Nanobody substitutions against an HD domain-containing protein

The surface this nanobody covers is a patch of loops and adjoining helices on an HD domain-containing protein from the Terrabacteria group. All structures and outcomes described here are computed predictions, and none has been measured.

Target sequence: MKIPLLEFPLTGRTFDAFKLAREAHRGQVDRAGDPYILHPVYVANLAYRLTKDQADWENYVCAALLHDTVEDTKITLEDLEKSFPKEVTEAVRLLTHSPGKSYLDYVRSIRKSGNSVALMVKFCDLIHNSNLSRLPKVTAGDRKRVEKYKKAKAILAGEM

Starting nanobody (VHH): QVQLVESGGGLVQAGGSLKVSCAASGRTISTFSMAWFRQAPGKEREFVSGISSDDDIYYADSVKGRFTISRDNTKNTVSLQMDSLKPEDTAVYYCAAVENLRVVTALAGQYDYWGQGTQVTVSS

Structure prediction before any mutation:
Amino acid sequence: MKIPLLEFPLTGRTFDAFKLAREAHRGQVDRAGDPYILHPVYVANLAYRLTKDQADWENYVCAALLHDTVEDTKITLEDLEKSFPKEVTEAVRLLTHSPGKSYLDYVRSIRKSGNSVALMVKFCDLIHNSNLSRLPKVTAGDRKRVEKYKKAKAILAGEM
Amino acid sequence: QVQLVESGGGLVQAGGSLKVSCAASGRTISTFSMAWFRQAPGKEREFVSGISSDDDIYYADSVKGRFTISRDNTKNTVSLQMDSLKPEDTAVYYCAAVENLRVVTALAGQYDYWGQGTQVTVSS
């Protein structure tokens, strides 16, 4: 029914990342009830639009596609290291939120890392997650999450 | 290690209501994604409803509007209130859990812990 629209070139690497993310997120749904794979694809499409003139744009797209795989699936960083360069896997590591760290501290650690791939992907991730118009009903909890995401965006921009 | 025990199954007439509960022991479920699956005779186990560790909720289309999932962290339980029951809802209902998953998954293979099931029978 809803099918992801890929707005970036399918290379060997971007195809492998999409295929892995699609399979890893199979059966998962987002807060709007849509297939979860639509979120990594959105983030990757936005990352592509912002990086397409850079020589390393594939690293941004692959990291965006894979950014929730370690956190939300049984895929491990070791699994990713078999198929993707360290520029991608290091970004995914930084983008993976450890259970014992507060969300804003996790965002601060991405900012402190200086990793341009992780920074860009997290920014794109926050843009998608902040979009309340895609939810069928907006709850008080959703509004509270958006306020948290506004703080996270400020941290990434260095406005702290 | 967490153990899951379902209860509350039984026989009910079509149009009736029933509540099944899943009690967890060994660990608190506050950081778990929890789900209900069901399996009718001769059919594959199918997803019914889930509640993620972030309290995001999802229902299969066949039960949406009739079933309500809830979590009670003080009792360490997850419940499924089933209203407007139909004979097609007859099945063994299973509770499933996986730790630290922020999303609901309909894929049984993504859950690590399972209960033994409770029978729900809806007569016409």
């Amino acid at each position: 029914m809803k099918i992801p629209l890929l707005e970036f070139p399918l290379t060997g690497r971007t195809f492998d990342a999409f295929k892995l993310a699609r399979e890893a997120h199979r059966g998962q749904v987002d807060r709007a009830g849509d297939p979860y794979i639509l979120h990594p694809v959105y983030v990757a499409n936005l990352a592509y639009r912002l990086t397409k003139d850079q020589a390393d744009w594939e690293n941004y797209v692959c990291a965006a596609l894979l950014h929730d795989t370690v956190e939300d699936t049984k895929i491990t960083l070791e699994d990713l290291e078999k198929s993707f360069p360290k520029e991608v896997t290091e970004a995914v590591r930084l983008l993976t939120h450890s259970p014992g760290k507060s969300y804003l501290d996790y965002v601060r650690s991405i900012r402190k890392s200086g990793n341009s791939v992780a920074l860009m992907v997290k920014f794109c991730d926050l843009i998608h997650n902040s979009n309340l118009s895609r939810l069928p009903k907006v709850t008080a909890g959703d509004r509270k999450r958006v306020e948290k995401y506004k703080k996270a965006k400020a941290i990434l921009a260095g406005e702290m | 290690q967490v153990q899951l025990v379902e209860s509350g199954g039984g026989l009910v007439q079509a149009g009736g209501s029933l509540k099944v509960s899943c009690a967890a022991s060994g660990r608190t479920i506050s950081t778990f994604s929890m789900a209900w699956f069901r399996q009718a005779p001769g059919k594959e186990r199918e997803f019914v409803s889930g509640i993620s560790s972030d309290d995001d909720i999802y229902y299969a289309d066949s039960v949406k509007g009739r079933f309500t999932i809830s979590r009670d962290n003080t009792k360490n339980t997850v419940s499924l209130q089933m209203d407007s029951l139909k004979p097609e809802d007859t099945a063994v209902y299973y509770c499933a859990a996986v730790e630290n998953l922020r999303v609901v998954t309909a894929l049984a293979g993504q859950y690590d812990y399972w209960g033994q099931g409770t029978q729900v029978t809806v007569s016409s």

Residues are numbered sequentially along each chain, not by an antibody scheme. Substitutions are always in the binder, within its complementarity-determining regions (CDRs). Each variant is made from, and compared with, the best design so far, called the incumbent.

Q: The starting design has no reliable placement on the target, so its contacts are unknown. What does L101R/T105N in CDR3 do?

A: It is predicted to improve binding and becomes the incumbent. R101 rests against target D72 and T73 and hydrogen-bonds to their backbone. N105 hydrogen-bonds to the backbone of target R26 and lies against G27 and Q28. These bonds may anchor CDR3 at separate points, though neither substitution can be credited alone.

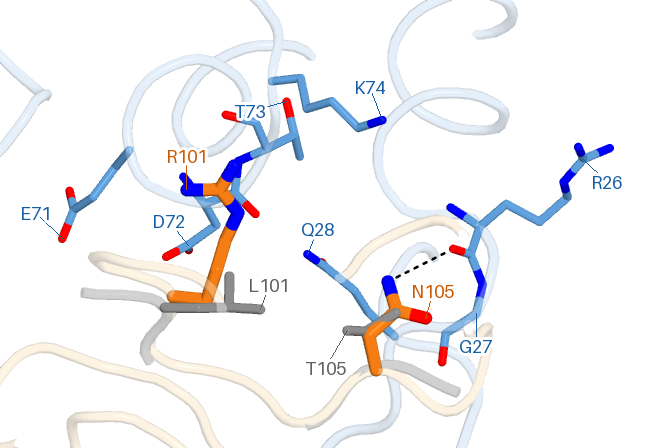
L101R/T105N near target R26–Q28 and E71–K74, with old side chains gray, new ones orange and target residues blue. In every panel, a dashed line is a polar contact in that particular model; the text goes by what most predictions agree on, which may be fewer bonds.

Q: D56 in CDR2 forms a salt bridge with target R31, while V104 in CDR3 touches target V29 and shares a backbone hydrogen bond with it. How does D56W/V104P fare?

A: The pair is predicted to impair binding, and no dependable complex emerges. Tryptophan lacks the negative charge and proline lacks a backbone NH, so either could be responsible.

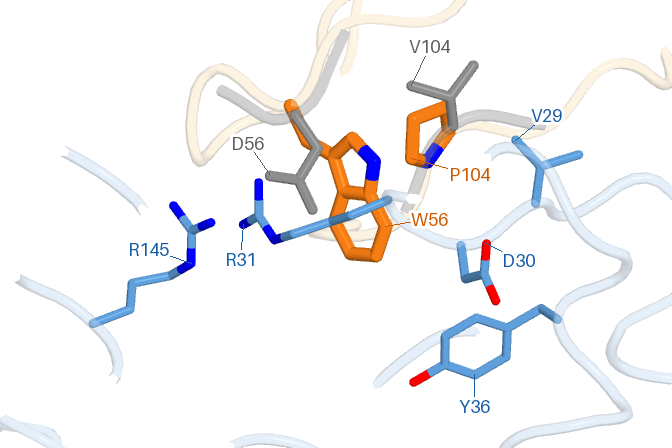
D56W/V104P beside target V29, D30 and R31.

Q: Y58 in CDR2 lies against target V29 and G33. What follows from Y58L?

A: This substitution is predicted to impair binding. Leucine still meets V29 but no longer reaches G33. A flat ring may fit this loop better than a branched side chain.

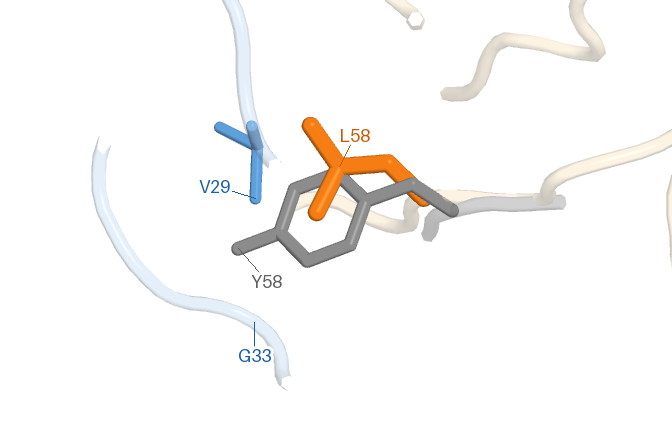
Y58L with target V29 and G33.

Q: Y58 covers target V29 and G33, and L107 in CDR3 sits against target R26 and G27. What about Y58L/L107F?

A: Binding is predicted to be impaired, and the binder's position becomes uncertain. Since Y58L is unfavorable alone, this says little about phenylalanine at 107.

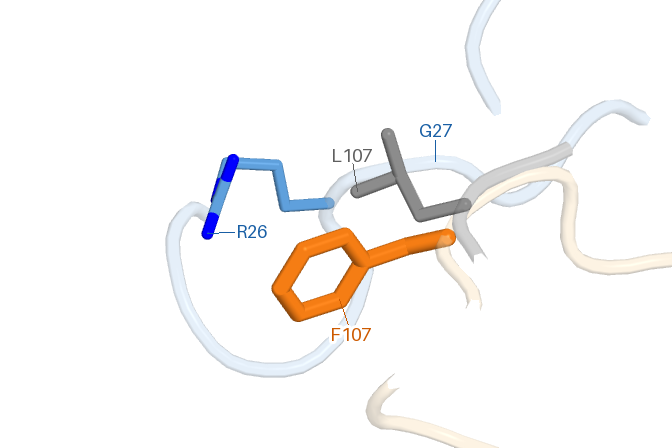
L107F next to target R26 and G27.

Q: N100 in CDR3 only grazes target E71, D72 and P99, while Y58 contacts target V29 and G33. How does Y58H/N100S compare?

A: It is predicted to leave binding about the same, so the incumbent stays. H58 touches V29 and S100 brushes E71. Binder R101 and R102 lose hydrogen bonds to target T73 and D72, respectively. Histidine gives up G33 just as leucine does, suggesting that a ring matters more than that contact, although N100S could be masking a cost.

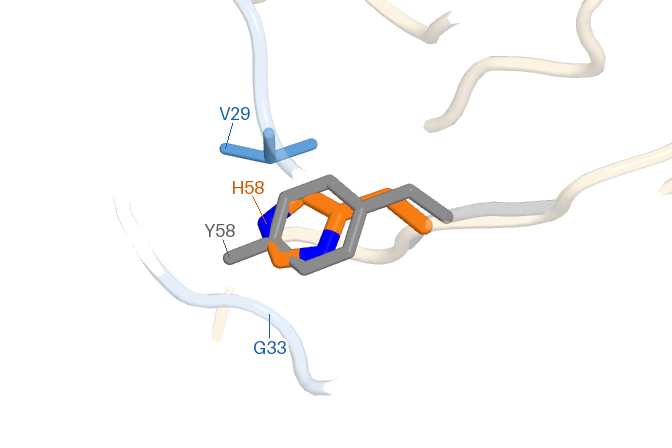
Y58H alongside target V29 and G33.

Q: L107 leans on target R26 and G27. What is the effect of L107S?

A: It is predicted to impair binding greatly, leaving no trustworthy pose. Leucine probably shields the glycine and the nonpolar stem of the arginine, which a small polar serine cannot do.

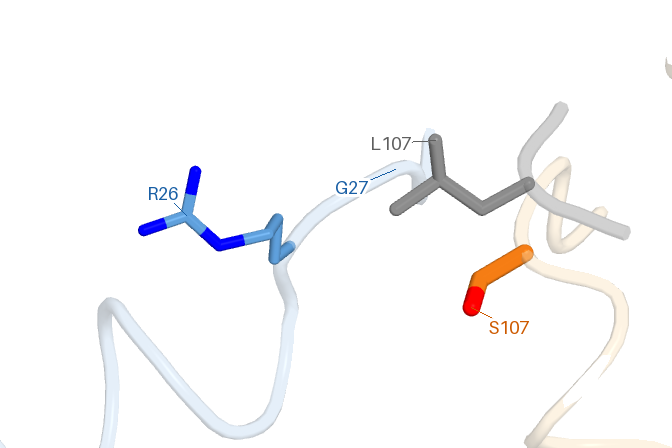
L107S by target R26 and G27.

Q: D56 pairs with target R31, and Q110 in CDR3 makes only glancing contact with target R26 and K74. What happens with D56S/Q110L?

A: Together they are predicted to impair binding severely, and the complex cannot be modelled reliably. Losing the salt bridge is a plausible cause, as is placing a hydrophobic leucine beside positive charges.

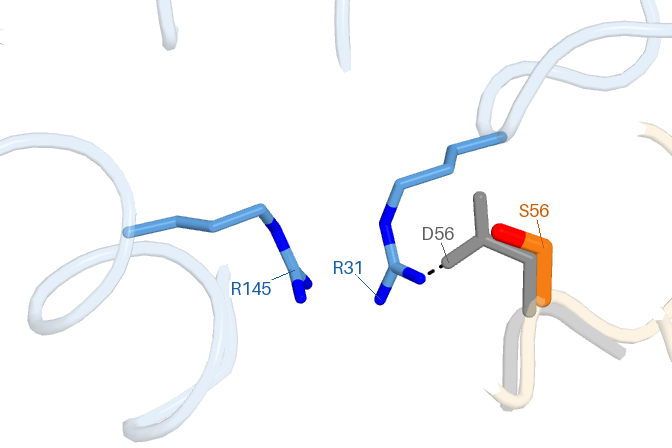
D56S with target R31 and R145.

Q: R101 hydrogen-bonds to the backbone of target D72 and T73. Its CDR3 neighbor R102 forms salt bridges with target D68, E71 and D72. How does R101K/R102T do?

A: This variant is predicted to impair binding sharply and has no settled placement. Threonine cannot balance the target's acidic cluster, which seems the likeliest reason. Lysine keeps the charge at 101 but may not reproduce arginine's hydrogen bonds.

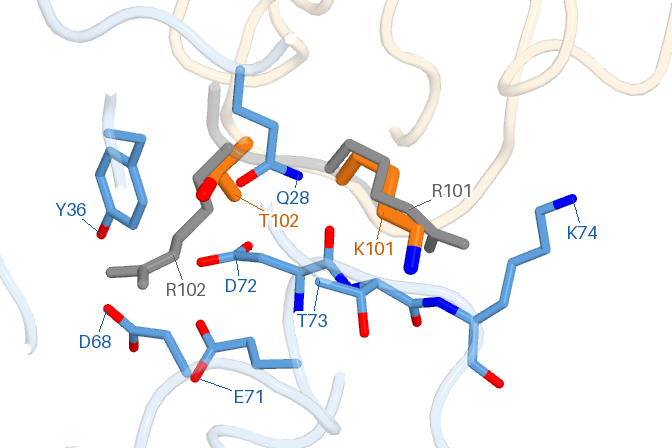
R101K/R102T laid onto the incumbent's pose, near target D68 and E71–K74.

Q: V103 in CDR3 nestles against target Q28 and Y36, while Q110 skims target R26 and K74. What does V103H/Q110E bring?

A: The pair is predicted to improve binding, and both substitutions enter the incumbent. H103 keeps valine's contacts and adds a hydrogen bond to target D72. E110 settles against R26 in a salt bridge. Binder R101 loses its packing against target D72 and its hydrogen bond to T73, and binder R102 loses its backbone bond to D72. The new polar pairings apparently outweigh these losses, but their separate shares are unknown.

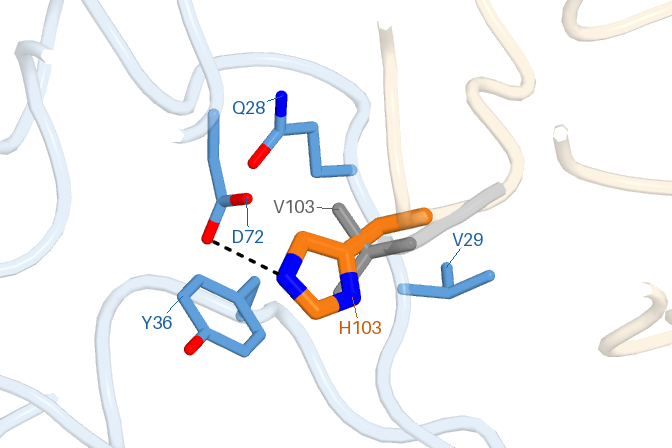
V103H among target Q28, V29, Y36 and D72.

Q: N105 hydrogen-bonds to the backbone of target R26 and lies along G27 and Q28. What comes of N105S?

A: Binding is predicted to be greatly impaired. Serine scarcely reaches those residues. Binder E110 also loses its salt bridge to target R26, and binder V104 its packing against target V29. New hydrogen bonds from R101 to target D72 and from H103 to target Y36 do not compensate. Asparagine's extra reach probably helps seat this whole stretch of CDR3.

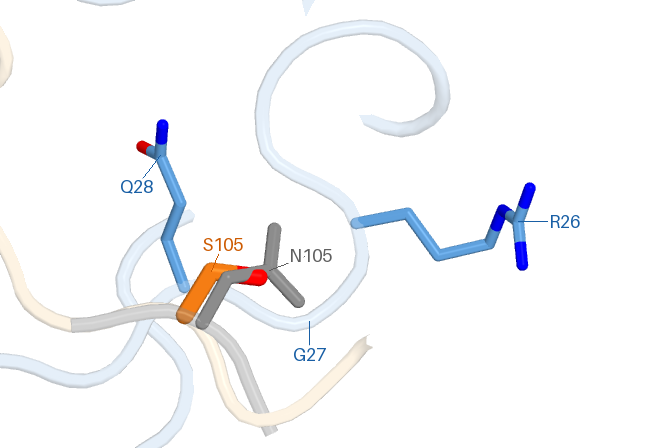
N105S beside target R26, G27 and Q28.

Q: L107 still rests on target R26 and G27. How does L107N fare?

A: It is predicted to impair binding heavily. N107 makes only faint contact, binder N105 loses its hydrogen bond to target R26, and binder H103 comes away from target Q28, although R101 regains contact with target D72. Asparagine is close to leucine in size, so this result and L107S together suggest a need for nonpolar character.

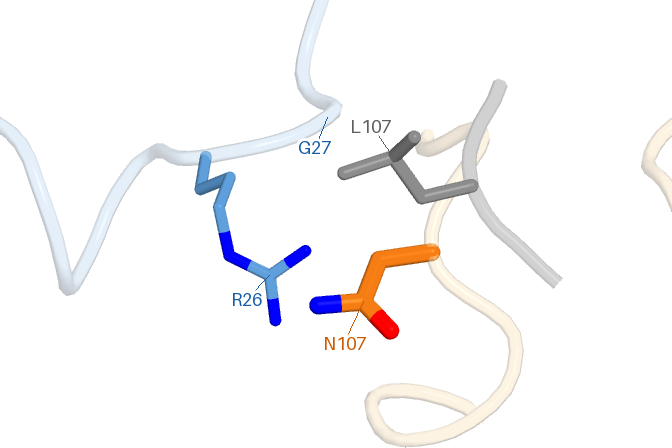
L107N with target R26 and G27.

Q: R101 now touches target T73 and K74, close to the lysine's like charge, and E110 pairs with target R26. What does R101L/E110L do?

A: The combination is predicted to impair binding by a wide margin, with no credible pose. Any relief from repulsion is presumably outweighed by losing the salt bridge, the arginine's contacts, or both.

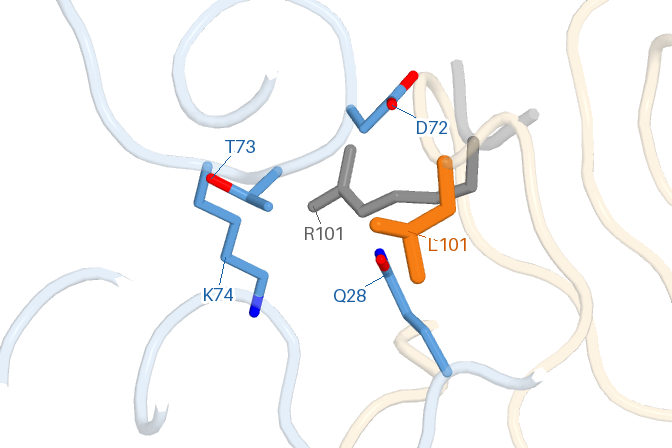
R101L laid onto the incumbent's pose, near target D72, T73 and K74.

Q: D56 and E110 form salt bridges with target R31 and R26, respectively. What is expected of D56S/E110Q?

A: It is predicted to impair binding. Both bridges disappear, with S56 still touching R31 and Q110 only brushing target R26 and K74. Binder D54 takes up a salt bridge with R31, which may cushion the loss of charge.

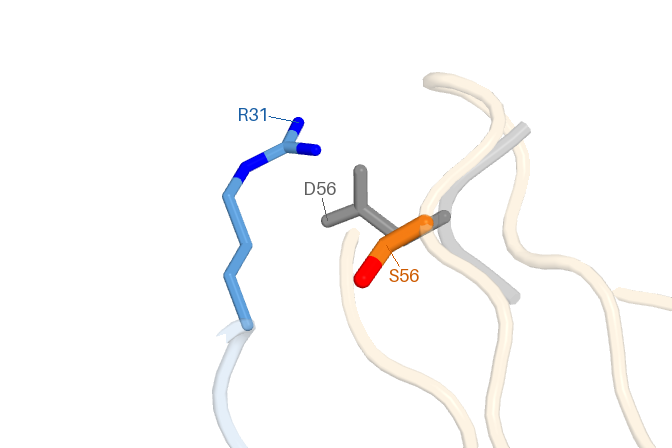
D56S next to target R31.

Q: R101 lies against target T73 and K74, while N105 bonds to the backbone of target R26 and touches G27 and Q28. How does R101S/N105K compare?

A: These substitutions are predicted to impair binding severely, and the binder cannot be placed with confidence. Lysine may be too long to mimic asparagine's hydrogen bond, and serine may be too short to keep the contacts at 101.

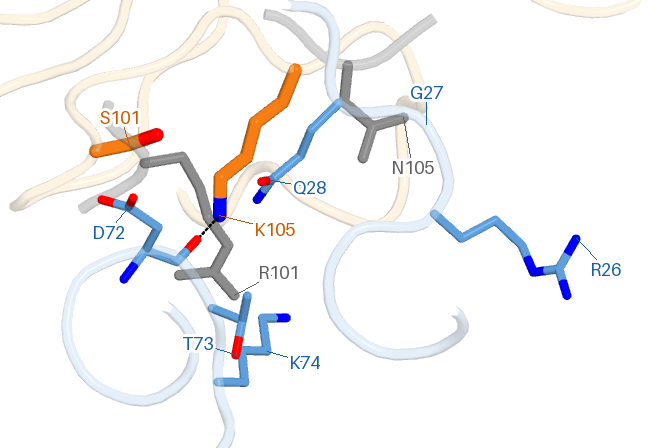
R101S/N105K near target R26–Q28 and D72–K74.

Q: A106 in CDR3 shares a backbone hydrogen bond with target G27. What follows from A106I?

A: It is predicted to improve binding greatly, and this variant becomes the incumbent. I106 keeps the hydrogen bond and now also packs against G27. Glycine has no side chain, so it probably leaves room that isoleucine fills, perhaps sheltering the bond from water.

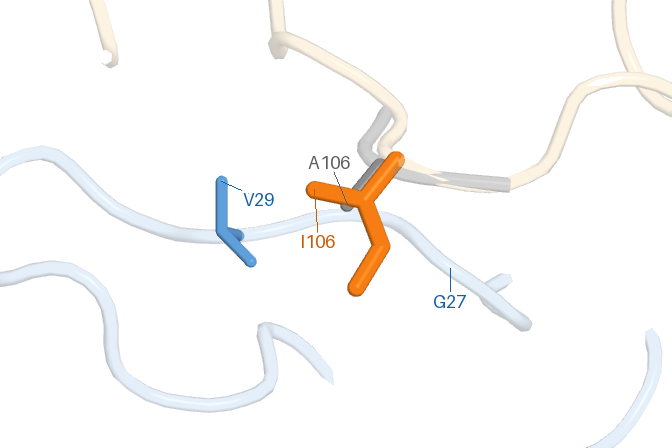
A106I with target G27 and V29.

Q: D56 pairs with target R31, and V104 meets target V29 through both packing and a backbone hydrogen bond. What happens with D56Q/V104H?

A: Binding is predicted to be sharply impaired. Q56 offers R31 a hydrogen bond in place of the salt bridge, while H104 keeps the backbone bond but loses the packing. Either the lost charge or the lost nonpolar contact could explain the result.

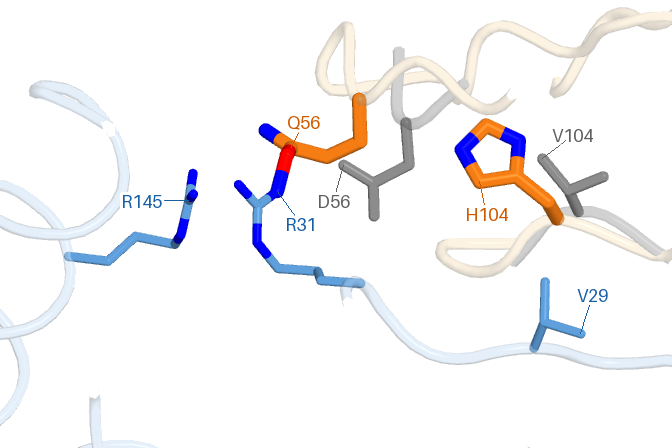
D56Q/V104H beside target V29, R31 and R145.

The best design overall carries L101R/V103H/T105N/A106I/Q110E. It has a confidently modelled interface and is predicted to bind far better than the start.

Final sequence: QVQLVESGGGLVQAGGSLKVSCAASGRTISTFSMAWFRQAPGKEREFVSGISSDDDIYYADSVKGRFTISRDNTKNTVSLQMDSLKPEDTAVYYCAAVENRRHVNILAGEYDYWGQGTQVTVSS

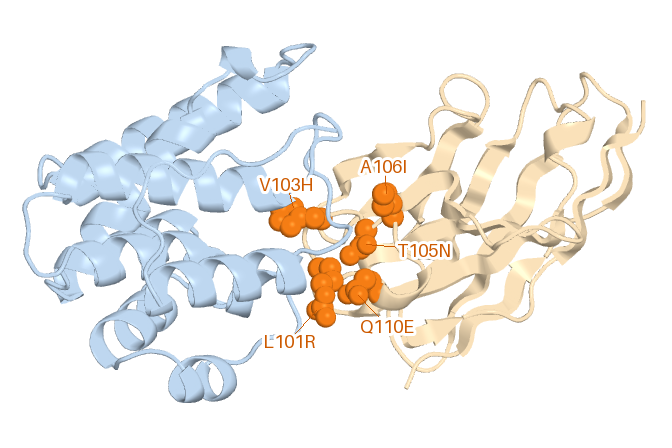
The whole final complex, with the target pale blue, the binder pale orange and side chains that differ from the start as orange spheres.

The predictions favor a CDR3 that runs closely along the target loop from R26 to V29. Binder V104 and I106 combine backbone hydrogen bonds with nonpolar packing, N105 bonds to the target backbone, and L107 covers target R26 and G27. Single substitutions give the clearest support for asparagine at 105, isoleucine at 106 and a hydrophobic residue at 107. In CDR2, position 58 appears to prefer a ring against target V29.

Around this core, the predictions favor complementary charges, though the evidence comes from paired substitutions. Acidic side chains at binder 56 and 110 meet target R31 and R26, and binder R102 meets target D68, E71 and D72. H103 adds a hydrogen bond to target D72, and R101 rests on target T73. The changes to avoid are removing those charges, putting polar residues at 107, shortening 105 to serine, using leucine at 58 and, less certainly, placing lysine at 105 or proline or histidine at 104.